A tyrosine on a loop of coiled-coil-helix-coiled-coil-helix domain-containing protein 7, from therian mammals, is a landmark of the site considered here, meeting several side chains of a 78-residue helical minibinder. All structures and binding effects below are computed rather than measured, and may be mistaken.

Target sequence: MRCETHAANLIRLYVMFPSKKTTRMPMVTRRLRDPDINPCLSESDASTRCMDENNYDRESCSTYFLKYKNCRKFWNSIMIQRRQNGVKPSMPTAAERDEILGAMGKMPY

Starting binder sequence: NDDDDDDSDFKNLIILEIIDGIITILSLRRHHHHHHHHHVRRIIEFYLFFMEDLLEELKEIDEELRREFRRIIDELRQ

Folding the sequences together gives this model.
Amino acid sequence: MRCETHAANLIRLYVMFPSKKTTRMPMVTRRLRDPDINPCLSESDASTRCMDENNYDRESCSTYFLKYKNCRKFWNSIMIQRRQNGVKPSMPTAAERDEILGAMGKMPY
Amino acid sequence: NDDDDDDSDFKNLIILEIIDGIITILSLRRHHHHHHHHHVRRIIEFYLFFMEDLLEELKEIDEELRREFRRIIDELRQ
């Protein structure tokens, strides 16, 4: 009970104070499922699917976790570059990411 | 102006993932007595493990928030 109450209070704090939007808070899950917001949705899903298929044995899925981690590192670096150059949105949309990856010729993660 | 939100977009993604993991664990525990004890516990352990990587990413962004999430996650491990 005490740890659930503490966690709920922290979640309320961070959910109620999104950047600047005040009238409608997006569902946490819905934002994470939006490929234009979450650049690593496929990799996250692949990790979860691997765990489901392997009875949640983490060692069986370590390559999927690494791929997801490298995906996040890569797109974070791209987002930082775009922000520094004034490009909006800072996190590229799904279509923009397809263009960036296509130009590279091989998968960076 | 709304240009200031670019820094928070990346931080918000990490925060959203951690919050989603916490909500998932709390939801699973709320319905736990009615379902598969062993399966649910394994799912909870996965989300706890998965959030550790996200905590590490917070290290350079917001150490105070990292410590607050660390306390929450440690409490959830019980």

That tyrosine, target Tyr56, touches Arg42, Ile43 and Phe46 of the binder's second helix, which continues past target Phe65, Tyr68 and Arg72. The binder's first helix lies along target Ile11, Val28 and Leu32, and its N-terminal loop reaches target Arg83 and Ser90. Each mutant is made from the running best, initially this design, and compared with it.

In silico, p.Glu17Leu should raise affinity for the target. The first-helix glutamate touches target Leu32 and hydrogen-bonds to target Tyr68. Leucine keeps only the Leu32 contact, and a small repositioning brings binder Asp53 against target Lys69. A nonpolar side chain beside Leu32 is plausibly worth more than a hydrogen bond from a partly buried charge. This mutant becomes the running best.

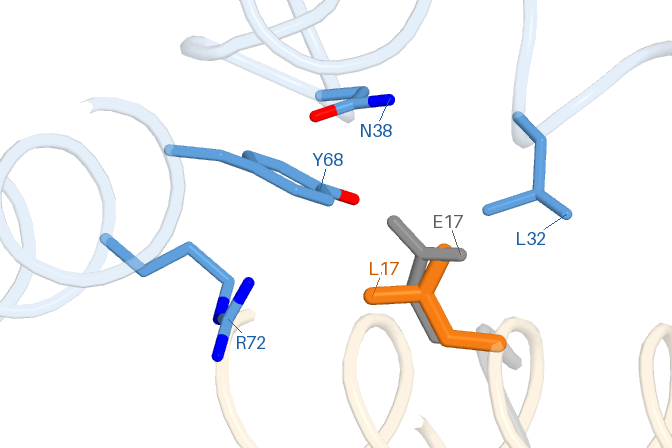
The p.Glu17Leu site, with the old side chain gray, the new one orange, and target Leu32, Asn38, Tyr68 and Arg72 blue. Dashes in these pictures mark polar contacts in a single prediction; only those that persist from model to model count as bonds in the text.

With p.Asp20Phe + p.Phe50Trp + p.Glu75Arg, predicted affinity is greatly worsened. The binder docks differently: position 20 trades target Leu32 for Ala7, position 50 trades target Tyr68 for Ile11, and position 75, on the third helix, leaves target Arg2 and Cys3. The larger rings may not fit the original arrangement, and the charge reversal could repel Arg2, but these effects cannot be separated.

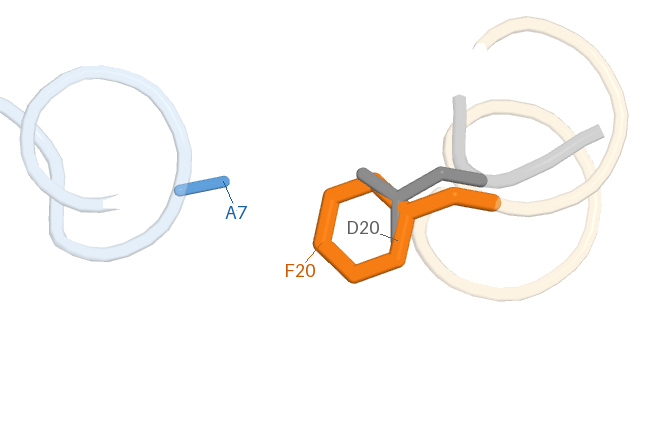
The p.Asp20Phe site near target Ala7, with the old binder superposed on the new pose.

For the p.Arg42Tyr mutant, predicted binding deteriorates. The second-helix arginine lies against target Tyr56 and hydrogen-bonds to the backbone of target Asn55. Tyrosine finds no lasting partner, and the binder adopts another orientation. A rigid ring probably cannot reproduce the reach and hydrogen-bond geometry of arginine at this loop.

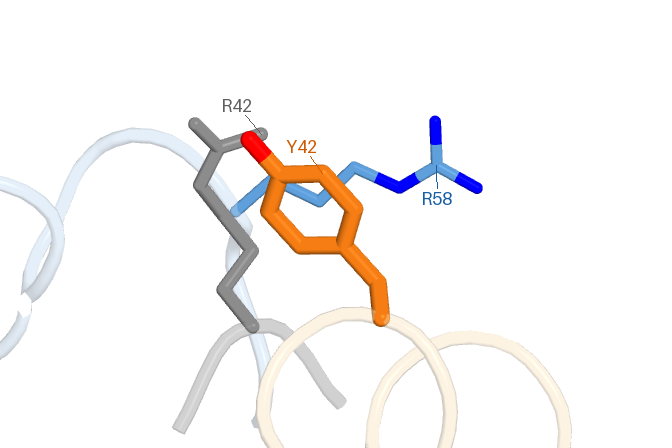
The p.Arg42Tyr site near target Arg58, with the old binder superposed on the new pose.

What p.Leu17Phe + p.Ile22Leu does, in the model, is sharply reduce binding. Locally the first helix gains: Phe17 adds target Asn38 and Arg72 to Leu32, and Leu22 rests on target Ile11 where isoleucine only grazed target Ala7. However, the binder moves, costing Arg42 its bond to target Asn55, and Asp53 and Glu57 their salt bridges to target Lys69 and Arg72, respectively. Extra contact on one helix appears to come at the expense of the other.

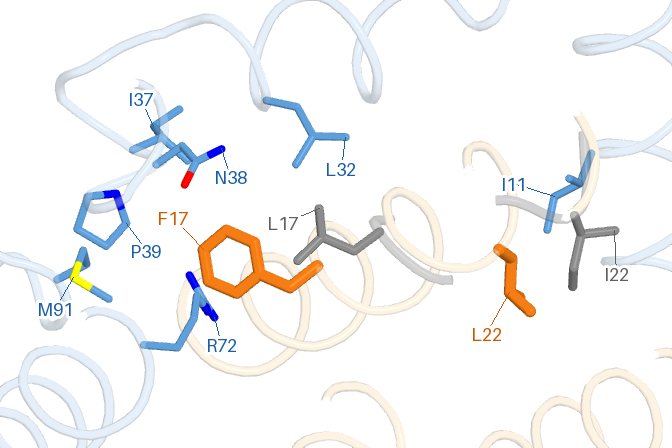
The p.Leu17Phe and p.Ile22Leu sites among target residues including Ile11, Leu32, Asn38 and Arg72.

It would seem from the prediction that p.Asp6Pro + p.Glu75Arg leaves affinity lower. In the binder's loop, Asp6 touches and hydrogen-bonds to target Ser90, whereas proline, with no polar side chain, merely brushes target Arg83. Arg75 again fails to keep the glutamate's contacts with target Arg2 and Cys3. Either loss could account for the decline.

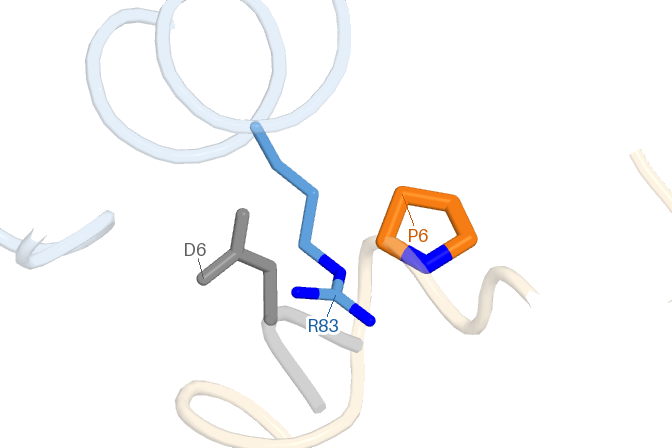
The p.Asp6Pro site near target Arg83, with the old binder superposed on the new pose.

Grafting p.Ile19Leu onto the running best greatly loosens its predicted grip on the target. The first-helix isoleucine sits against target Ile11 and Tyr14; leucine keeps Tyr14 but exchanges Ile11 for Leu10 as the binder shifts. The two are isomers, so shape is the likely issue, with branching at the β-carbon perhaps suiting this surface.

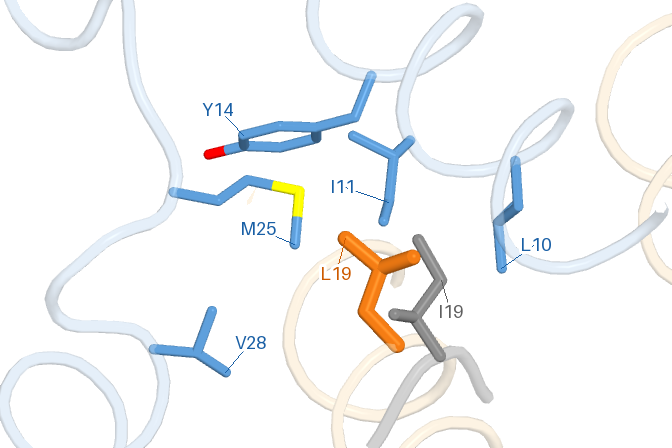
The p.Ile19Leu site with target Leu10, Ile11, Tyr14, Met25 and Val28.

In silico, p.Asp20Gly should lower affinity substantially. Removing the side chain removes its contact with target Leu32, and glycine may also destabilize the first helix. The displaced binder gains interactions elsewhere, including a salt bridge from its Asp9 to target Arg31 and contact between its Phe10 and target Met91, but these apparently do not compensate.

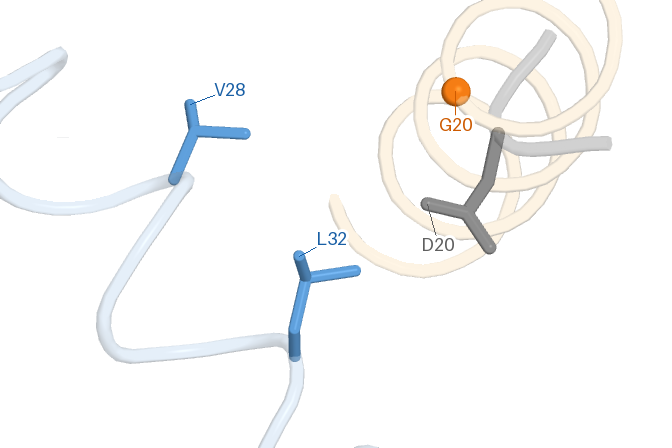
The p.Asp20Gly site with target Val28 and Leu32.

With p.Phe69His, predicted affinity is much worse. The third-helix phenylalanine rests on target Leu10, a good match for a nonpolar ring. The mutant cannot be placed reliably on the target, so its contacts are unknown. The smaller, polar histidine may weaken either that contact or the packing of the binder's own helices.

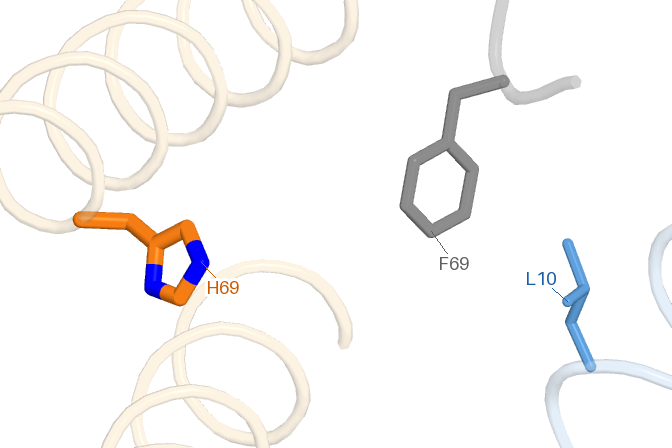
The p.Phe69His site near target Leu10, with the mutant superposed on the earlier design's pose.

For the p.Phe50Val mutant, modelled binding deteriorates severely. Phenylalanine reaches from the second helix to target Tyr68, whereas valine ends up among target Lys69, Arg72 and Lys73 in a different docking arrangement. Valine is probably too short to reach the tyrosine, and it offers these basic residues no complementary charge.

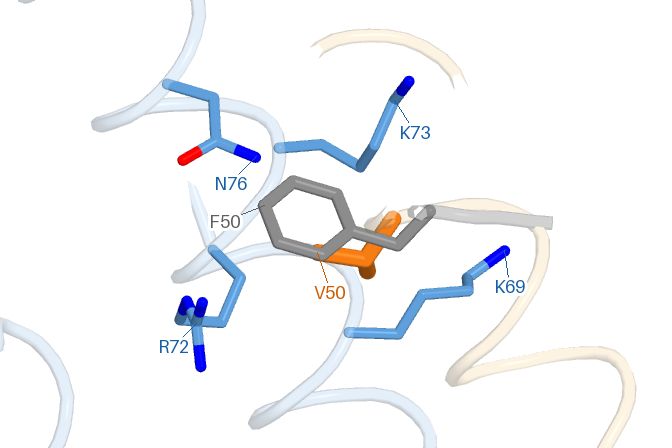
The p.Phe50Val site with target Lys69, Arg72, Lys73 and Asn76, with the old binder superposed on the new pose.

What p.Asp53Met + p.Leu65Phe is expected to do is reduce binding. Binder Asp53 forms salt bridges with target Lys69 and Arg72, which methionine gives up for contact with target Tyr68. On the third helix, Leu65 only skims target Tyr14, while phenylalanine meets target His6, Ala7 and Leu10. The binder also shifts, parting its Leu16 from target Leu32. The lost charge pairing is a plausible cause, though it is not isolated.

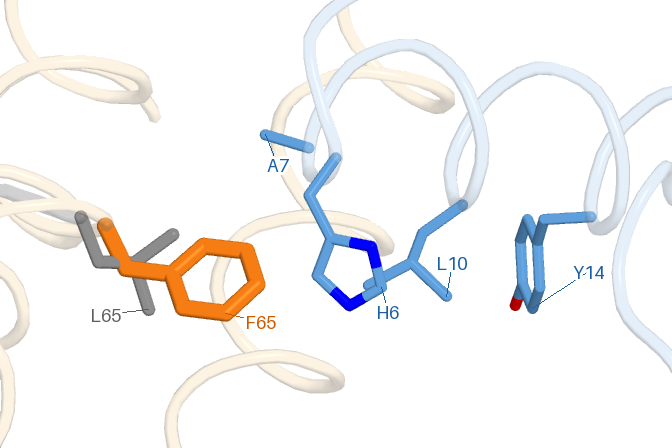
The p.Leu65Phe site with target His6, Ala7, Leu10 and Tyr14.

It would seem that p.Arg42Thr + p.Phe49Tyr + p.Glu57Arg leaves predicted affinity far lower. No dependable complex emerges, so only the former contacts can be described: Arg42 with target Asn55 and Tyr56, Phe49 with target Arg58 and Phe65, and Glu57 with target Arg72. Shortening the first, adding a hydroxyl to the second and reversing the charge of the third could disturb much of the second helix's interface at once.

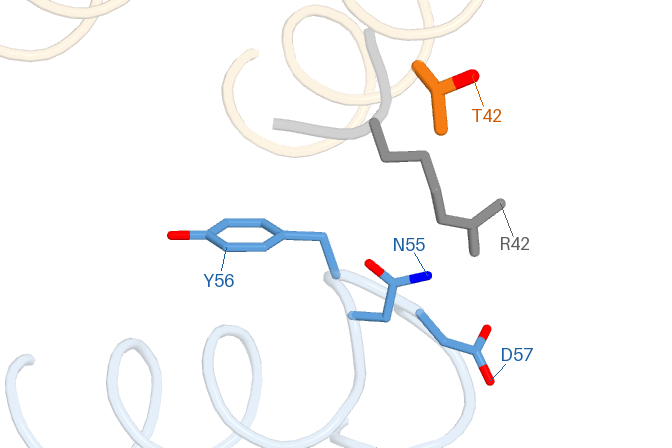
The p.Arg42Thr site with target Asn55, Tyr56 and Asp57, with the mutant superposed on the earlier design's pose.

Grafting p.Leu16Met + p.Phe50Met onto the running best improves its predicted grip. Met16 keeps the leucine's contacts with target Val28, Arg31 and Leu32 and extends to target Tyr14. Met50 keeps target Tyr68 and adds target Phe65. Binder Leu13, Ile23 and Leu65 also gain contact with target Pro39, Pro26 and Leu10, respectively. Long, flexible side chains may settle well into these surfaces, and position 50 evidently can do without a ring. Individual contributions are unresolved, and both mutations are carried forward.

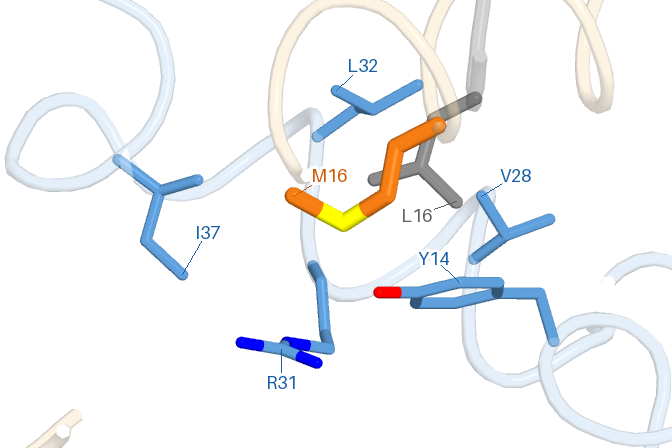
The p.Leu16Met site with target Tyr14, Val28, Arg31, Leu32 and Ile37.

In silico, p.Leu13Arg + p.Glu68Ile should lower affinity steeply. On the first helix, position 13 leaves target Pro39 and carries a charge to the nonpolar target Ile37 and Met91. On the third, Glu68 touches target Thr5 and hydrogen-bonds to the target backbone at His6 and Ala7, whereas isoleucine holds nothing. Binder Ile15 and Met16 also slip off target Tyr14. Both mutations look poorly matched to their surroundings, and either may be responsible.

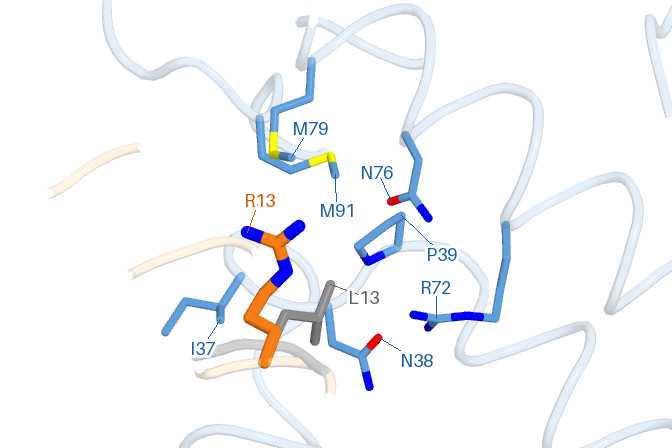
The p.Leu13Arg site among target residues including Ile37, Pro39 and Met91.

With p.Phe49Tyr + p.Glu57Arg, this time retaining binder Arg42, predicted affinity is worsened. Position 49 abandons target Arg58 and Phe65 for Lys69. Position 57 loses its salt bridge to target Arg72 and hydrogen bond to target Asn76, lying instead against target Ile80, and the first helix rearranges its contacts too. Repulsion from Arg72 could drive this movement, but the added hydroxyl may also contribute.

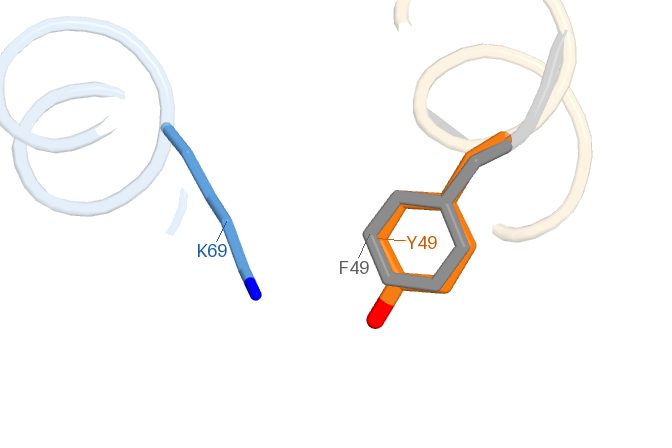
The p.Phe49Tyr site near target Lys69, with the old binder superposed on the new pose.

For the p.Phe69His mutant, now built on the design with both methionines, predicted binding again deteriorates severely. Here the phenylalanine lies against target Ala7 and Ile11. Histidine maintains neither contact, and the shifted binder loses its hold on target Tyr14 and Pro39. The same result on different backgrounds suggests that a nonpolar side chain matters at this position.

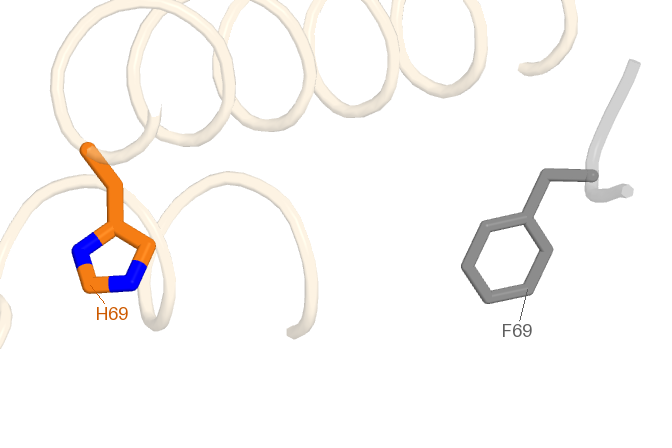
The p.Phe69His site, with the old binder superposed on the new pose and no target residue near enough to be drawn.

What p.Phe49Leu does, according to the prediction, is strongly reduce binding. Leucine keeps target Phe65 but no longer reaches target Arg58, and binder Leu13, Ile15 and Met16 lose target Pro39, Leu10 and Tyr14, respectively. Hydrophobicity alone thus seems insufficient. A flat ring may be needed to lie against the arginine, although the earlier tyrosine mutants give no sign that any ring will serve.

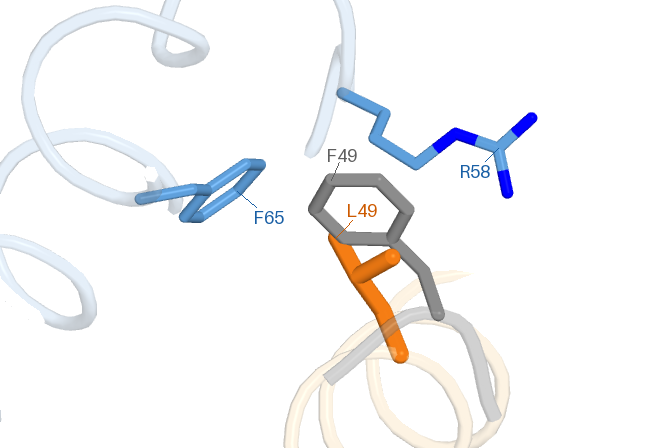
The p.Phe49Leu site with target Arg58 and Phe65.

It would seem that p.Ser8Tyr + p.Ile19Val + p.Glu57Asp leaves predicted affinity higher. In the binder's loop, Ser8 has no persistent partner, but tyrosine nestles against target Ile37, Met79 and Met91, hydrogen-bonds to the Ile37 backbone, and bonds through its own backbone to target Arg83. Val19 stays β-branched, though it only grazes target Ile11 and Val15 where isoleucine engaged Leu10, Ile11 and Tyr14. Asp57 keeps the salt bridge to target Arg72 but not the bond to Asn76. As the binder resettles, its Asp7 loses a salt bridge to target Arg83. The tyrosine is the most suggestive gain, but is never tested alone. All three mutations join the running best.

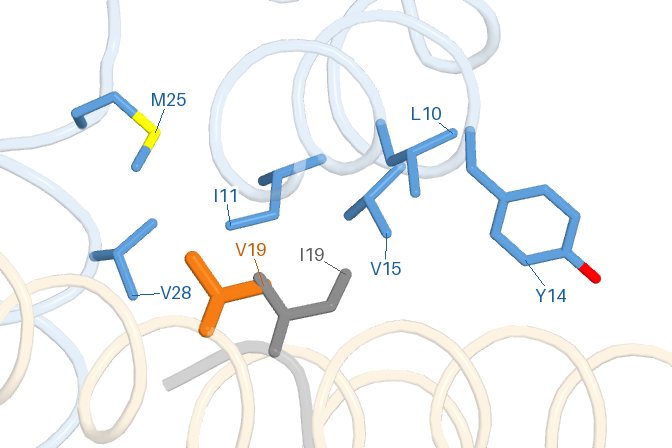
The p.Ile19Val site among target residues including Leu10, Ile11, Tyr14 and Val15.

Grafting p.Asp7Pro + p.Asp20Asn onto the running best loosens its predicted grip. Pro7 meets target Ile37 where the aspartate had no stable contact, but binder Tyr8 loses its hydrogen bond to that residue and binder Asp6 leaves target Ser90. Asn20 retains neither the aspartate's hydrogen bond to target Thr29 nor its contact with target Leu32. Proline may constrain the loop unfavorably, or the acid at position 20 may be missed.

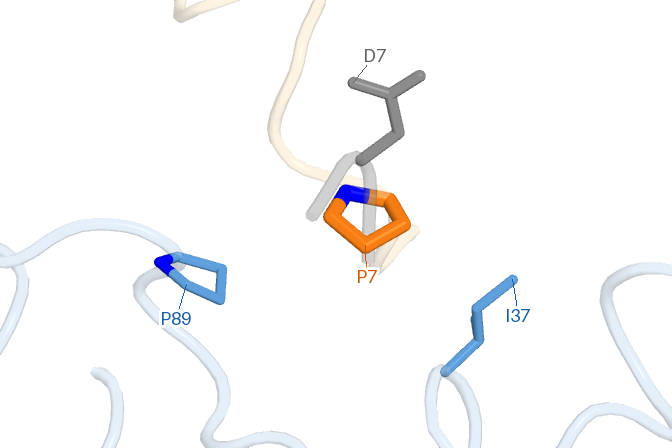
The p.Asp7Pro site with target Ile37 and Pro89, with the old binder superposed on the new pose.

The best design overall therefore carries p.Ser8Tyr + p.Leu16Met + p.Glu17Leu + p.Ile19Val + p.Phe50Met + p.Glu57Asp. It is predicted to bind far better than the starting design, and its interface is modelled with confidence.

Final binder sequence: NDDDDDDYDFKNLIIMLIVDGIITILSLRRHHHHHHHHHVRRIIEFYLFMMEDLLEDLKEIDEELRREFRRIIDELRQ

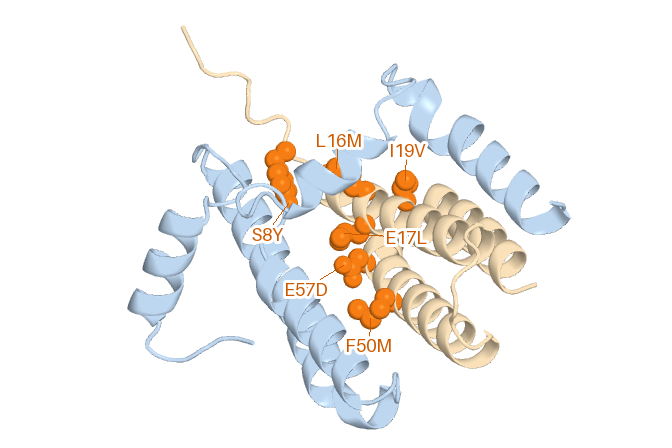
The final complex, with the target pale blue, the binder pale orange and the side chains that differ from the start as orange spheres.

For this target, the predictions favor fitted nonpolar contacts flanked by polar anchors. On the binder's first helix, that means Met16 and Leu17 against target Leu32, a β-branched residue at 19, and Asp20 beside target Thr29. On the second, it means Arg42 at target Asn55, Phe46 against target Tyr56, Phe49 across target Arg58 and Phe65, a long nonpolar residue at 50 reaching target Tyr68, and acids at 53 and 57 facing target Lys69 and Arg72. The loop is best served by Asp6 at target Ser90 and Tyr8 among target Ile37, Met79 and Met91. Binder Phe69 is worth keeping, although it is not among the final design's direct contacts.

The predictions disfavor leucine at 19 or 49, glycine at 20, tyrosine at 42, valine at 50 and histidine at 69. With less certainty, since these appear only in combinations, they also argue against prolines in the loop, larger rings at 17, 20 and 50, removal of the acid at 53 or 68, and arginine at 13, 57 or 75. A new local contact is of little predicted value when it pulls the rest of the binder off its anchors.